The target was a Streptococcus acetyltransferase, possibly just one domain of it: MTELEKMLAGHLYDASDPVLRQEREVARKQMANFNRELEPKKRSSILKEWLGQTGQDIYMEPHFVCDYGSNIYLGENFYANFNTTMLDVCEIHIGKNAMIGPNCQFLYL

The starting binder was a nanobody: QVQLVETGGGLVQAGGSLRLSCAASGNIFGVKLSGWYRQAPGKQRELVAAISKHGFANYADSVQGRFTISRDNAKNAVYLQMNSLTPEDTAVYFCNALYRGVDLGRGRDDYWGQGTQVTVSS

Here is the predicted structure of the unmutated complex.
Amino acid sequence: MTELEKMLAGHLYDASDPVLRQEREVARKQMANFNRELEPKKRSSILKEWLGQTGQDIYMEPHFVCDYGSNIYLGENFYANFNTTMLDVCEIHIGKNAMIGPNCQFLYL
Amino acid sequence: QVQLVETGGGLVQAGGSLRLSCAASGNIFGVKLSGWYRQAPGKQRELVAAISKHGFANYADSVQGRFTISRDNAKNAVYLQMNSLTPEDTAVYFCNALYRGVDLGRGRDDYWGQGTQVTVSS
């Protein structure tokens, strides 16, 4: 199993693995891009390119924080208000028509 | 509910090349194409190559430098370019996909294709 596969399966894994580190580096760049972007449609486009998968009509307010983004799956008509945190060391799957209030935290322990 | 289809296998002479393709269809939302495994007769299935969402790859030592994995996220496809093939590369090649979410009623699943035969003659 790769370290990514171990992480997603909930096994002990090496967080210093080059693939995991490189995916976190992508996430840091995309978080910065998302959180400084003022145009809502451009913010949604960043999520669609970055996240594991999304619906077409999705919306999120800044400031968004996560570990990878690539392990997050957002259903159709997703809406999130300010300051959402998603610690996606396991996959986070959110169904369609979800409405998330401000300061919501999705934490995997 | 998810179908993975491997293509591109066949018979090739040693030193030759093949390109394998894997495409996912059906209820694919949340399913992550992750890579390629292979199984030779009488042997355990082994990892060949894996690729992350943004294109970062791991390779088995036996194929490092000869094989290249890539993905096309728009097509939900993963590819394996196999160069400098040797008879030891003869196996059935399987693509693999994962679902590791905590979604109720779906659970954690590994998805496998039916496999494609690669035969390398000397």

The site combined a helix bearing target Leu4, Glu5 and Leu8, a helical stretch from Val19 to Val26, and loop and strand residues including Thr2, Asn71, Tyr73, Glu91 and His93. All structures and binding changes described here were computed predictions, not observations. Numbering runs sequentially along each chain, not by an antibody scheme, and every substitution was in the binder.

The first mutant combined Leu33 to Glu in CDR1, Ser52 to Thr in CDR2 and Asp110 to Asn in CDR3. Only Ser52 had a steady partner, hydrogen-bonding to target Glu23. Following these substitutions, the nanobody was predicted to bind more strongly, and it became the reference, the design on which further mutants were built. In a shifted pose, Glu33 hydrogen-bonded to target Thr2 and rested against Leu4, Thr52 kept the Glu23 bond, and Asn110 bonded to target Glu5. The added bonds plausibly outweighed those lost elsewhere, though no single substitution could be credited.

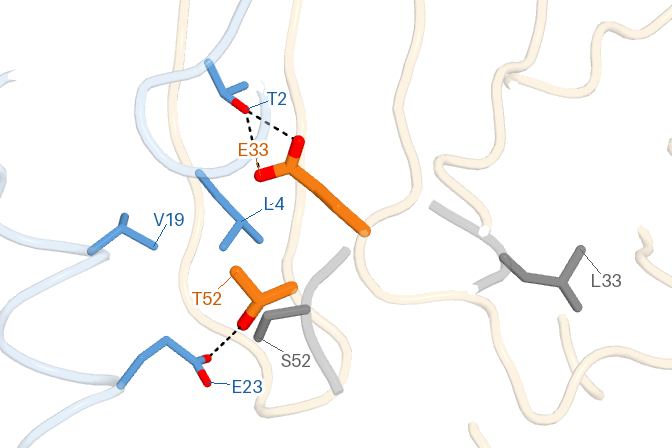
Ser52 to Thr and Leu33 to Glu, with old side chains gray, new ones orange, and target Thr2, Leu4, Val19 and Glu23 blue. These views use one predicted model apiece and draw its polar contacts as dashes; the description keeps to bonds found in a majority of the models.

Ala50 to Gly, Asn58 to Lys and Leu98 to Phe replaced residues that respectively grazed target Thr2, touched Val19 and lay against Glu5. For this mutant, predicted binding strength shrank sharply. No reliable pose emerged, leaving the cause unclear.

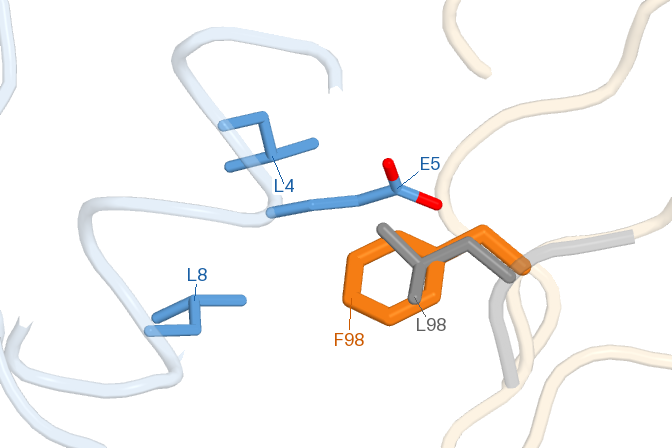
Leu98 to Phe beside target Leu4, Glu5 and Leu8.

Arg100 to Thr changed a CDR3 residue that touched target Leu8, formed a salt bridge with Glu91 and bonded through its backbone to Tyr73. By prediction it was likely a wash, and Arg100 stayed. Thr100 hydrogen-bonded to target Glu91 while binder Arg108 took up the Leu8 contact, perhaps compensating for the losses.

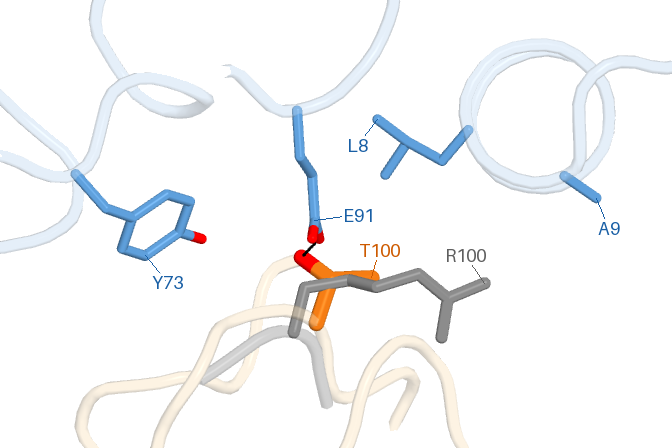
Arg100 to Thr with target Leu8, Ala9, Tyr73 and Glu91.

Glu33 to Arg, Ala50 to Phe and Phe56 to Leu came together. Glu33 and Ala50 had adjoined target Thr2, while Phe56, in CDR2, covered target Val19, Gln22, Glu23 and Val26. When these were tried, modelled binding dropped steeply. Without a trustworthy pose, the charge reversal could not be separated from the changes in size.

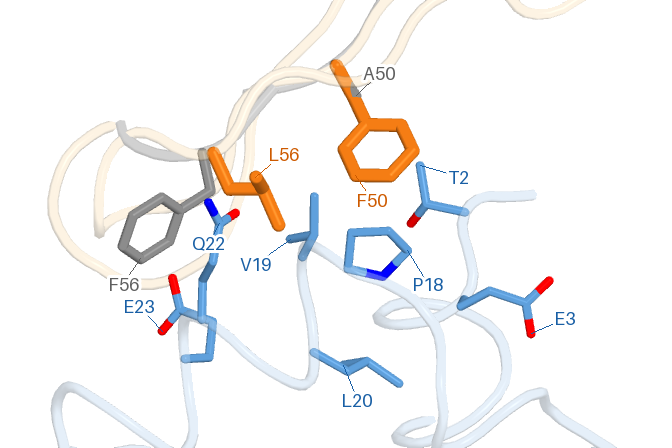
Phe56 to Leu and Ala50 to Phe, overlaid on the reference pose near target Thr2, Val19, Gln22 and Glu23.

Arg108 to Val replaced a CDR3 residue that formed a salt bridge with target Glu91. The sequence containing it was predicted to bind more tightly and became the reference. Val108 settled against target Glu5, Leu8 and Ala9, while Glu91 paired with binder Lys32 and the Gly101 backbone, releasing Arg100. A compact nonpolar side chain apparently suited this helix, and the salt bridges may have been dispensable because another cation could step in.

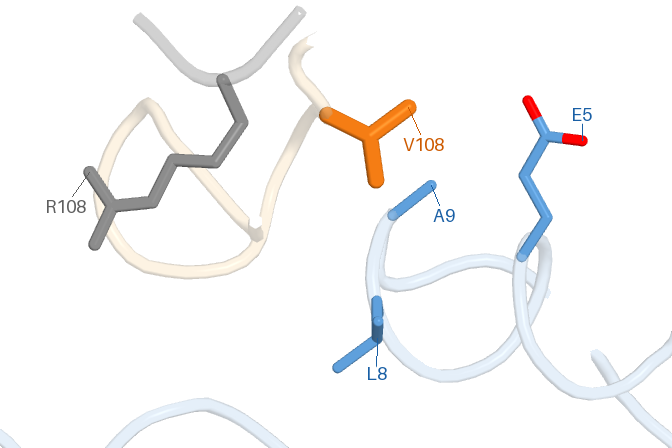
Arg108 to Val, with the old binder overlaid on the new pose beside target Glu5, Leu8 and Ala9.

Leu98 to Asn altered a CDR3 residue lying against target Leu4 and Glu5. Taken alone, it was expected to leave binding far weaker than in the reference. Asn98 hydrogen-bonded to target Glu5, but the packing vanished, binder Asn110 lost its own bond there, and binder Glu33 sat close to that like-charged residue. A polar contact seemed a poor exchange for hydrophobic cover.

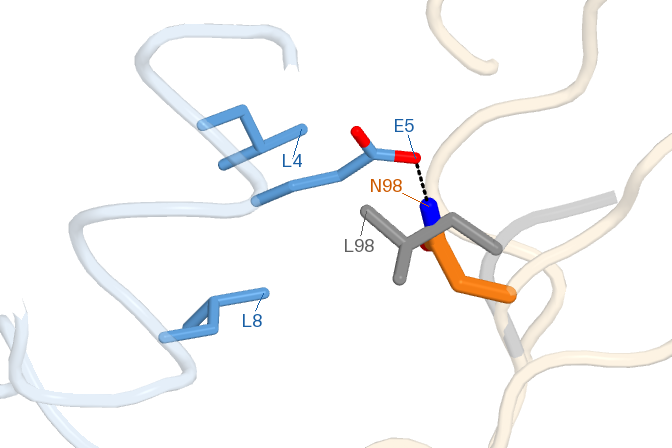
Leu98 to Asn with target Leu4, Glu5 and Leu8.

Phe56 to Leu, now by itself, removed the ring spanning target Val19 to Val26. Following this substitution, the nanobody bound much more weakly in the model. Leu56 kept the other helix contacts but no longer reached Val26, suggesting that the ring's breadth mattered as well as its hydrophobicity.

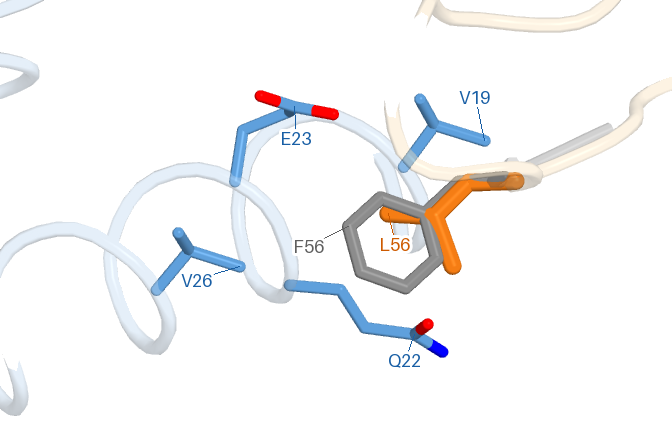
Phe56 to Leu against target Val19, Gln22, Glu23 and Val26.

Another mutant carried Glu33 to Arg, Leu98 to Lys and Arg100 to Trp. Between them, Glu33 and Leu98 had engaged target Thr2, Leu4 and Glu5, while Arg100 only brushed Glu91. For this combination, computed binding strength shrank greatly, and the pose was uncertain. Two new cations near target Leu4 may have been hard to accommodate, though the tryptophan could also have contributed.

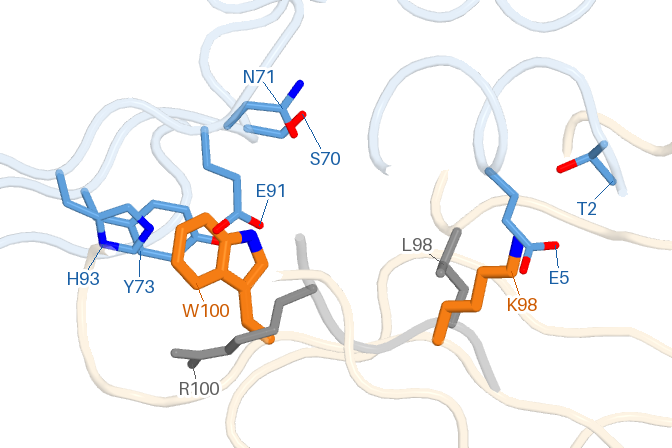
Arg100 to Trp and Leu98 to Lys, overlaid on the reference pose near target Glu5, Tyr73, Glu91 and His93.

Lys32 to Asn shortened a CDR1 residue that touched target Leu8, hydrogen-bonded to Asn71, Tyr73 and the Ser70 backbone, and paired with Glu91. The prediction made it a likely major setback. Asn32 retained only the Asn71 bond, presumably lacking the reach and charge to tie those partners together.

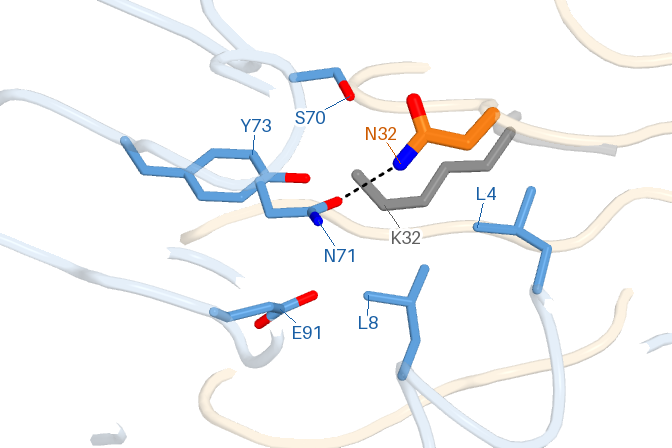
Lys32 to Asn among target Leu8, Ser70, Asn71, Tyr73 and Glu91.

Phe56 to Ser again replaced the ring lying along the target's Val19 to Val26 stretch. With serine tried here, binding fell heavily, according to the model. Ser56 touched target Val19 and hydrogen-bonded to Gln22 and Glu23, but these bonds apparently could not replace broad aromatic packing.

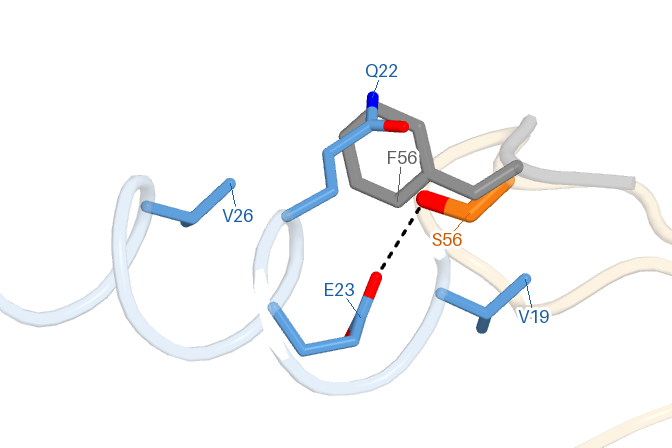
Phe56 to Ser beside target Val19, Gln22, Glu23 and Val26.

Lys32 to Arg, His54 to Tyr and Arg106 to Ser involved all three CDRs. Lys32 had linked target Glu91 with Asn71 and Tyr73, His54 had bonded to Glu23 and touched Val26, and Arg106 had skimmed Ala9. This sequence was computed to bind far more loosely. Arg32 paired with target Glu23 instead of Glu91, Tyr54 traded the Glu23 bond for one to the target's Trp50 backbone, and Ser106 had no stable partner. The larger side chains may have disrupted the polar network, but their effects were not isolated.

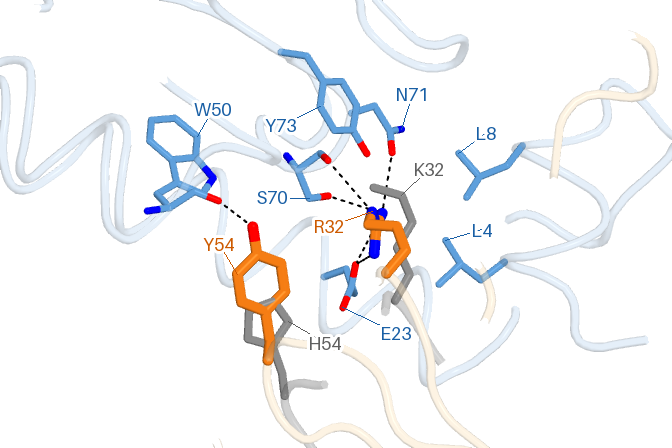
Lys32 to Arg and His54 to Tyr near target Glu23, Trp50, Ser70 and Asn71.

Arg106 to Pro changed only the CDR3 residue that skimmed target Ala9. Taken alone, it gave tighter predicted binding, and this mutant became the reference. Pro106 made no lasting target contact, and binder Asn58 left target Val19, so the contacts did not explain the gain. Proline may have stiffened the loop in a useful shape.

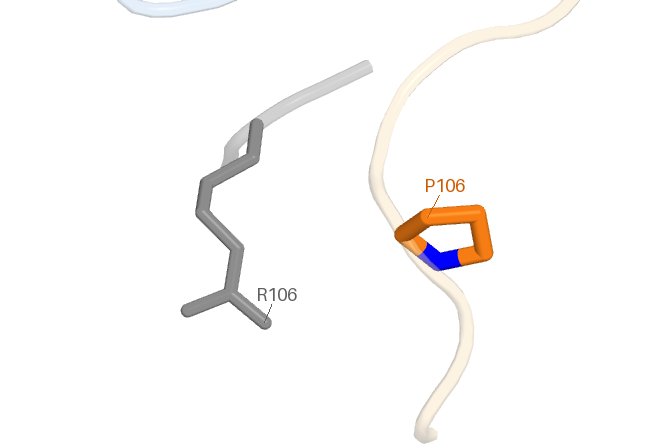
Arg106 to Pro, with the old binder overlaid on the new pose and no target residue close enough to draw.

Arg100 to His replaced a side chain that, in this reference, hydrogen-bonded to target Gln53 and His93 and leaned on Tyr73. Following the substitution, modelled binding was weaker. His100 kept the Tyr73 contact but neither bond, probably being too short, and a new bond from the binder's Gly101 backbone to His93 seemed insufficient compensation.

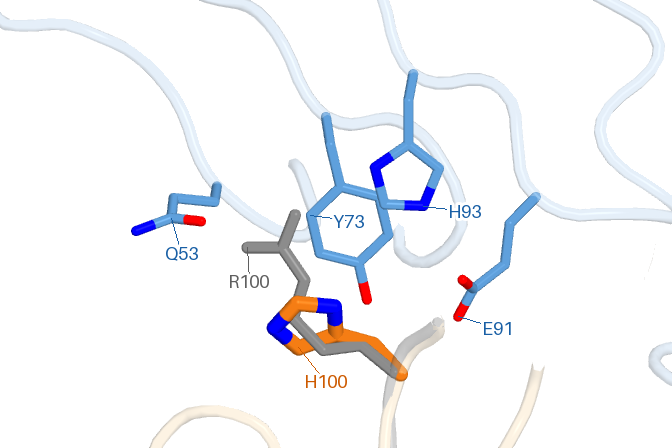
Arg100 to His with target Gln53, Tyr73, Glu91 and His93.

Thr52 to Ile altered a residue that touched and hydrogen-bonded to target Glu23. For this mutant, predicted binding strength shrank drastically, and no dependable pose was found. Isoleucine is bulkier and lacks the hydroxyl, so it may have crowded the carboxylate while depriving it of a partner.

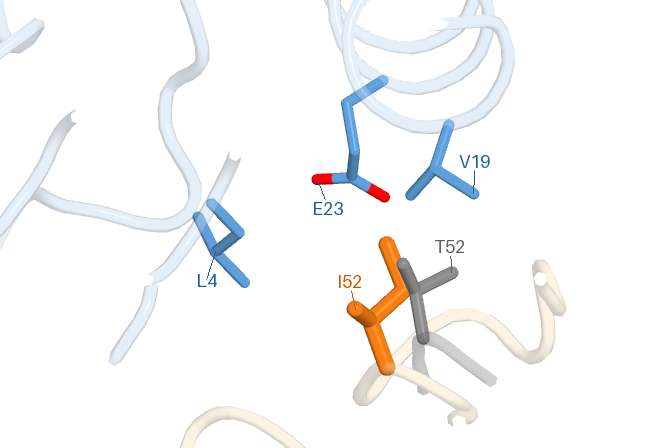
Thr52 to Ile near target Leu4, Val19 and Glu23.

Arg100 to Met removed the charge from the residue contacting target Gln53, Tyr73 and His93. In the model, this was likely a large setback. Met100 lay against target Leu8, Tyr73 and Glu91, but the Gln53 and His93 bonds disappeared, and binder Lys32 lost its links to Asn71 and Glu91. Since uncharged threonine had been tolerated in an earlier reference, disturbing Lys32 may have mattered more than charge alone.

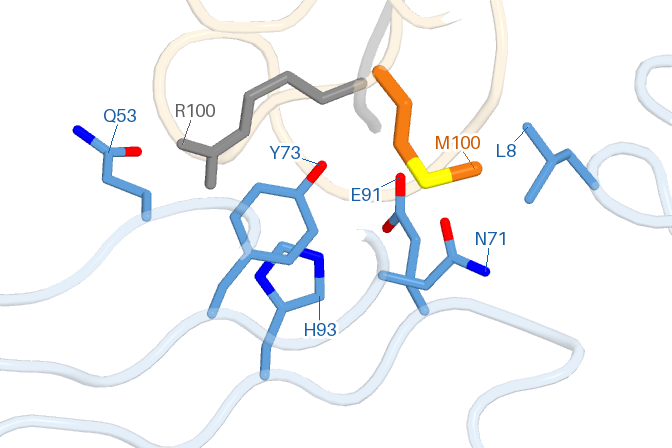
Arg100 to Met among target Leu8, Gln53, Tyr73, Glu91 and His93.

Glu33 to Asn, Phe56 to Gly and Arg100 to Trp changed residues contacting target Thr2, the Val19 to Val26 stretch and the Tyr73 patch, respectively. When they were tried together, computed binding dropped severely, with no credible pose. Losing the Phe56 ring was a plausible contributor, given the single mutants there.

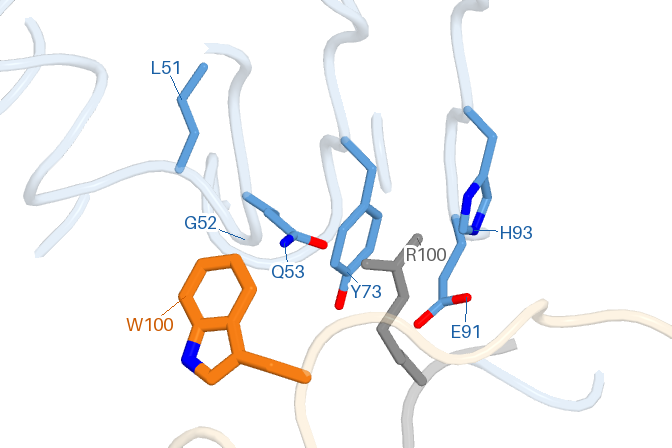
Arg100 to Trp, overlaid on the reference pose near target Gln53, Tyr73, Glu91 and His93.

The best design carried Leu33 to Glu, Ser52 to Thr, Arg106 to Pro, Arg108 to Val and Asp110 to Asn. It was predicted to bind far better than the starting nanobody, with moderate confidence in its interface.

Its sequence was: QVQLVETGGGLVQAGGSLRLSCAASGNIFGVKESGWYRQAPGKQRELVAAITKHGFANYADSVQGRFTISRDNAKNAVYLQMNSLTPEDTAVYFCNALYRGVDLGPGVDNYWGQGTQVTVSS

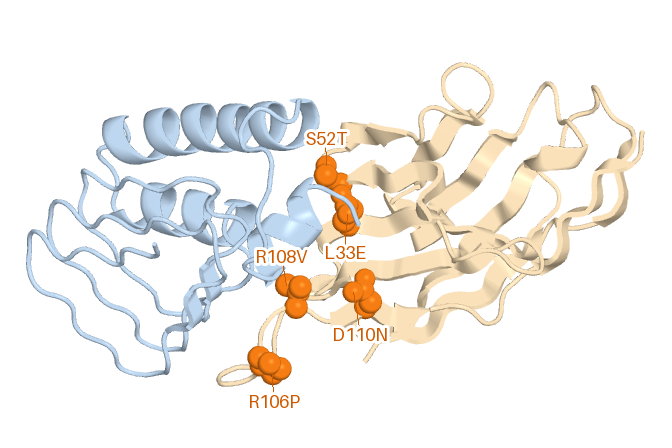
The final complex, with the target pale blue, the binder pale orange and the changed side chains as orange spheres.

Overall, the predictions favored a binder that covered the target's helices and satisfied its glutamates. Cover came from an aromatic ring at binder position 56 and aliphatic side chains at 98 and 108. The preferred polar partners were Lys32 for target Glu91 and its neighbors, and a small hydroxyl residue at 52, alongside His54, for target Glu23. Binder Glu33 and Asn110 were supported only as part of a group, while Arg100 suited the final pose and proline was favored at 106. The predictions argued against shrinking Phe56, shortening Lys32, putting a bulky nonpolar residue at 52, or trading the packing at 56 and 98 for hydrogen bonds.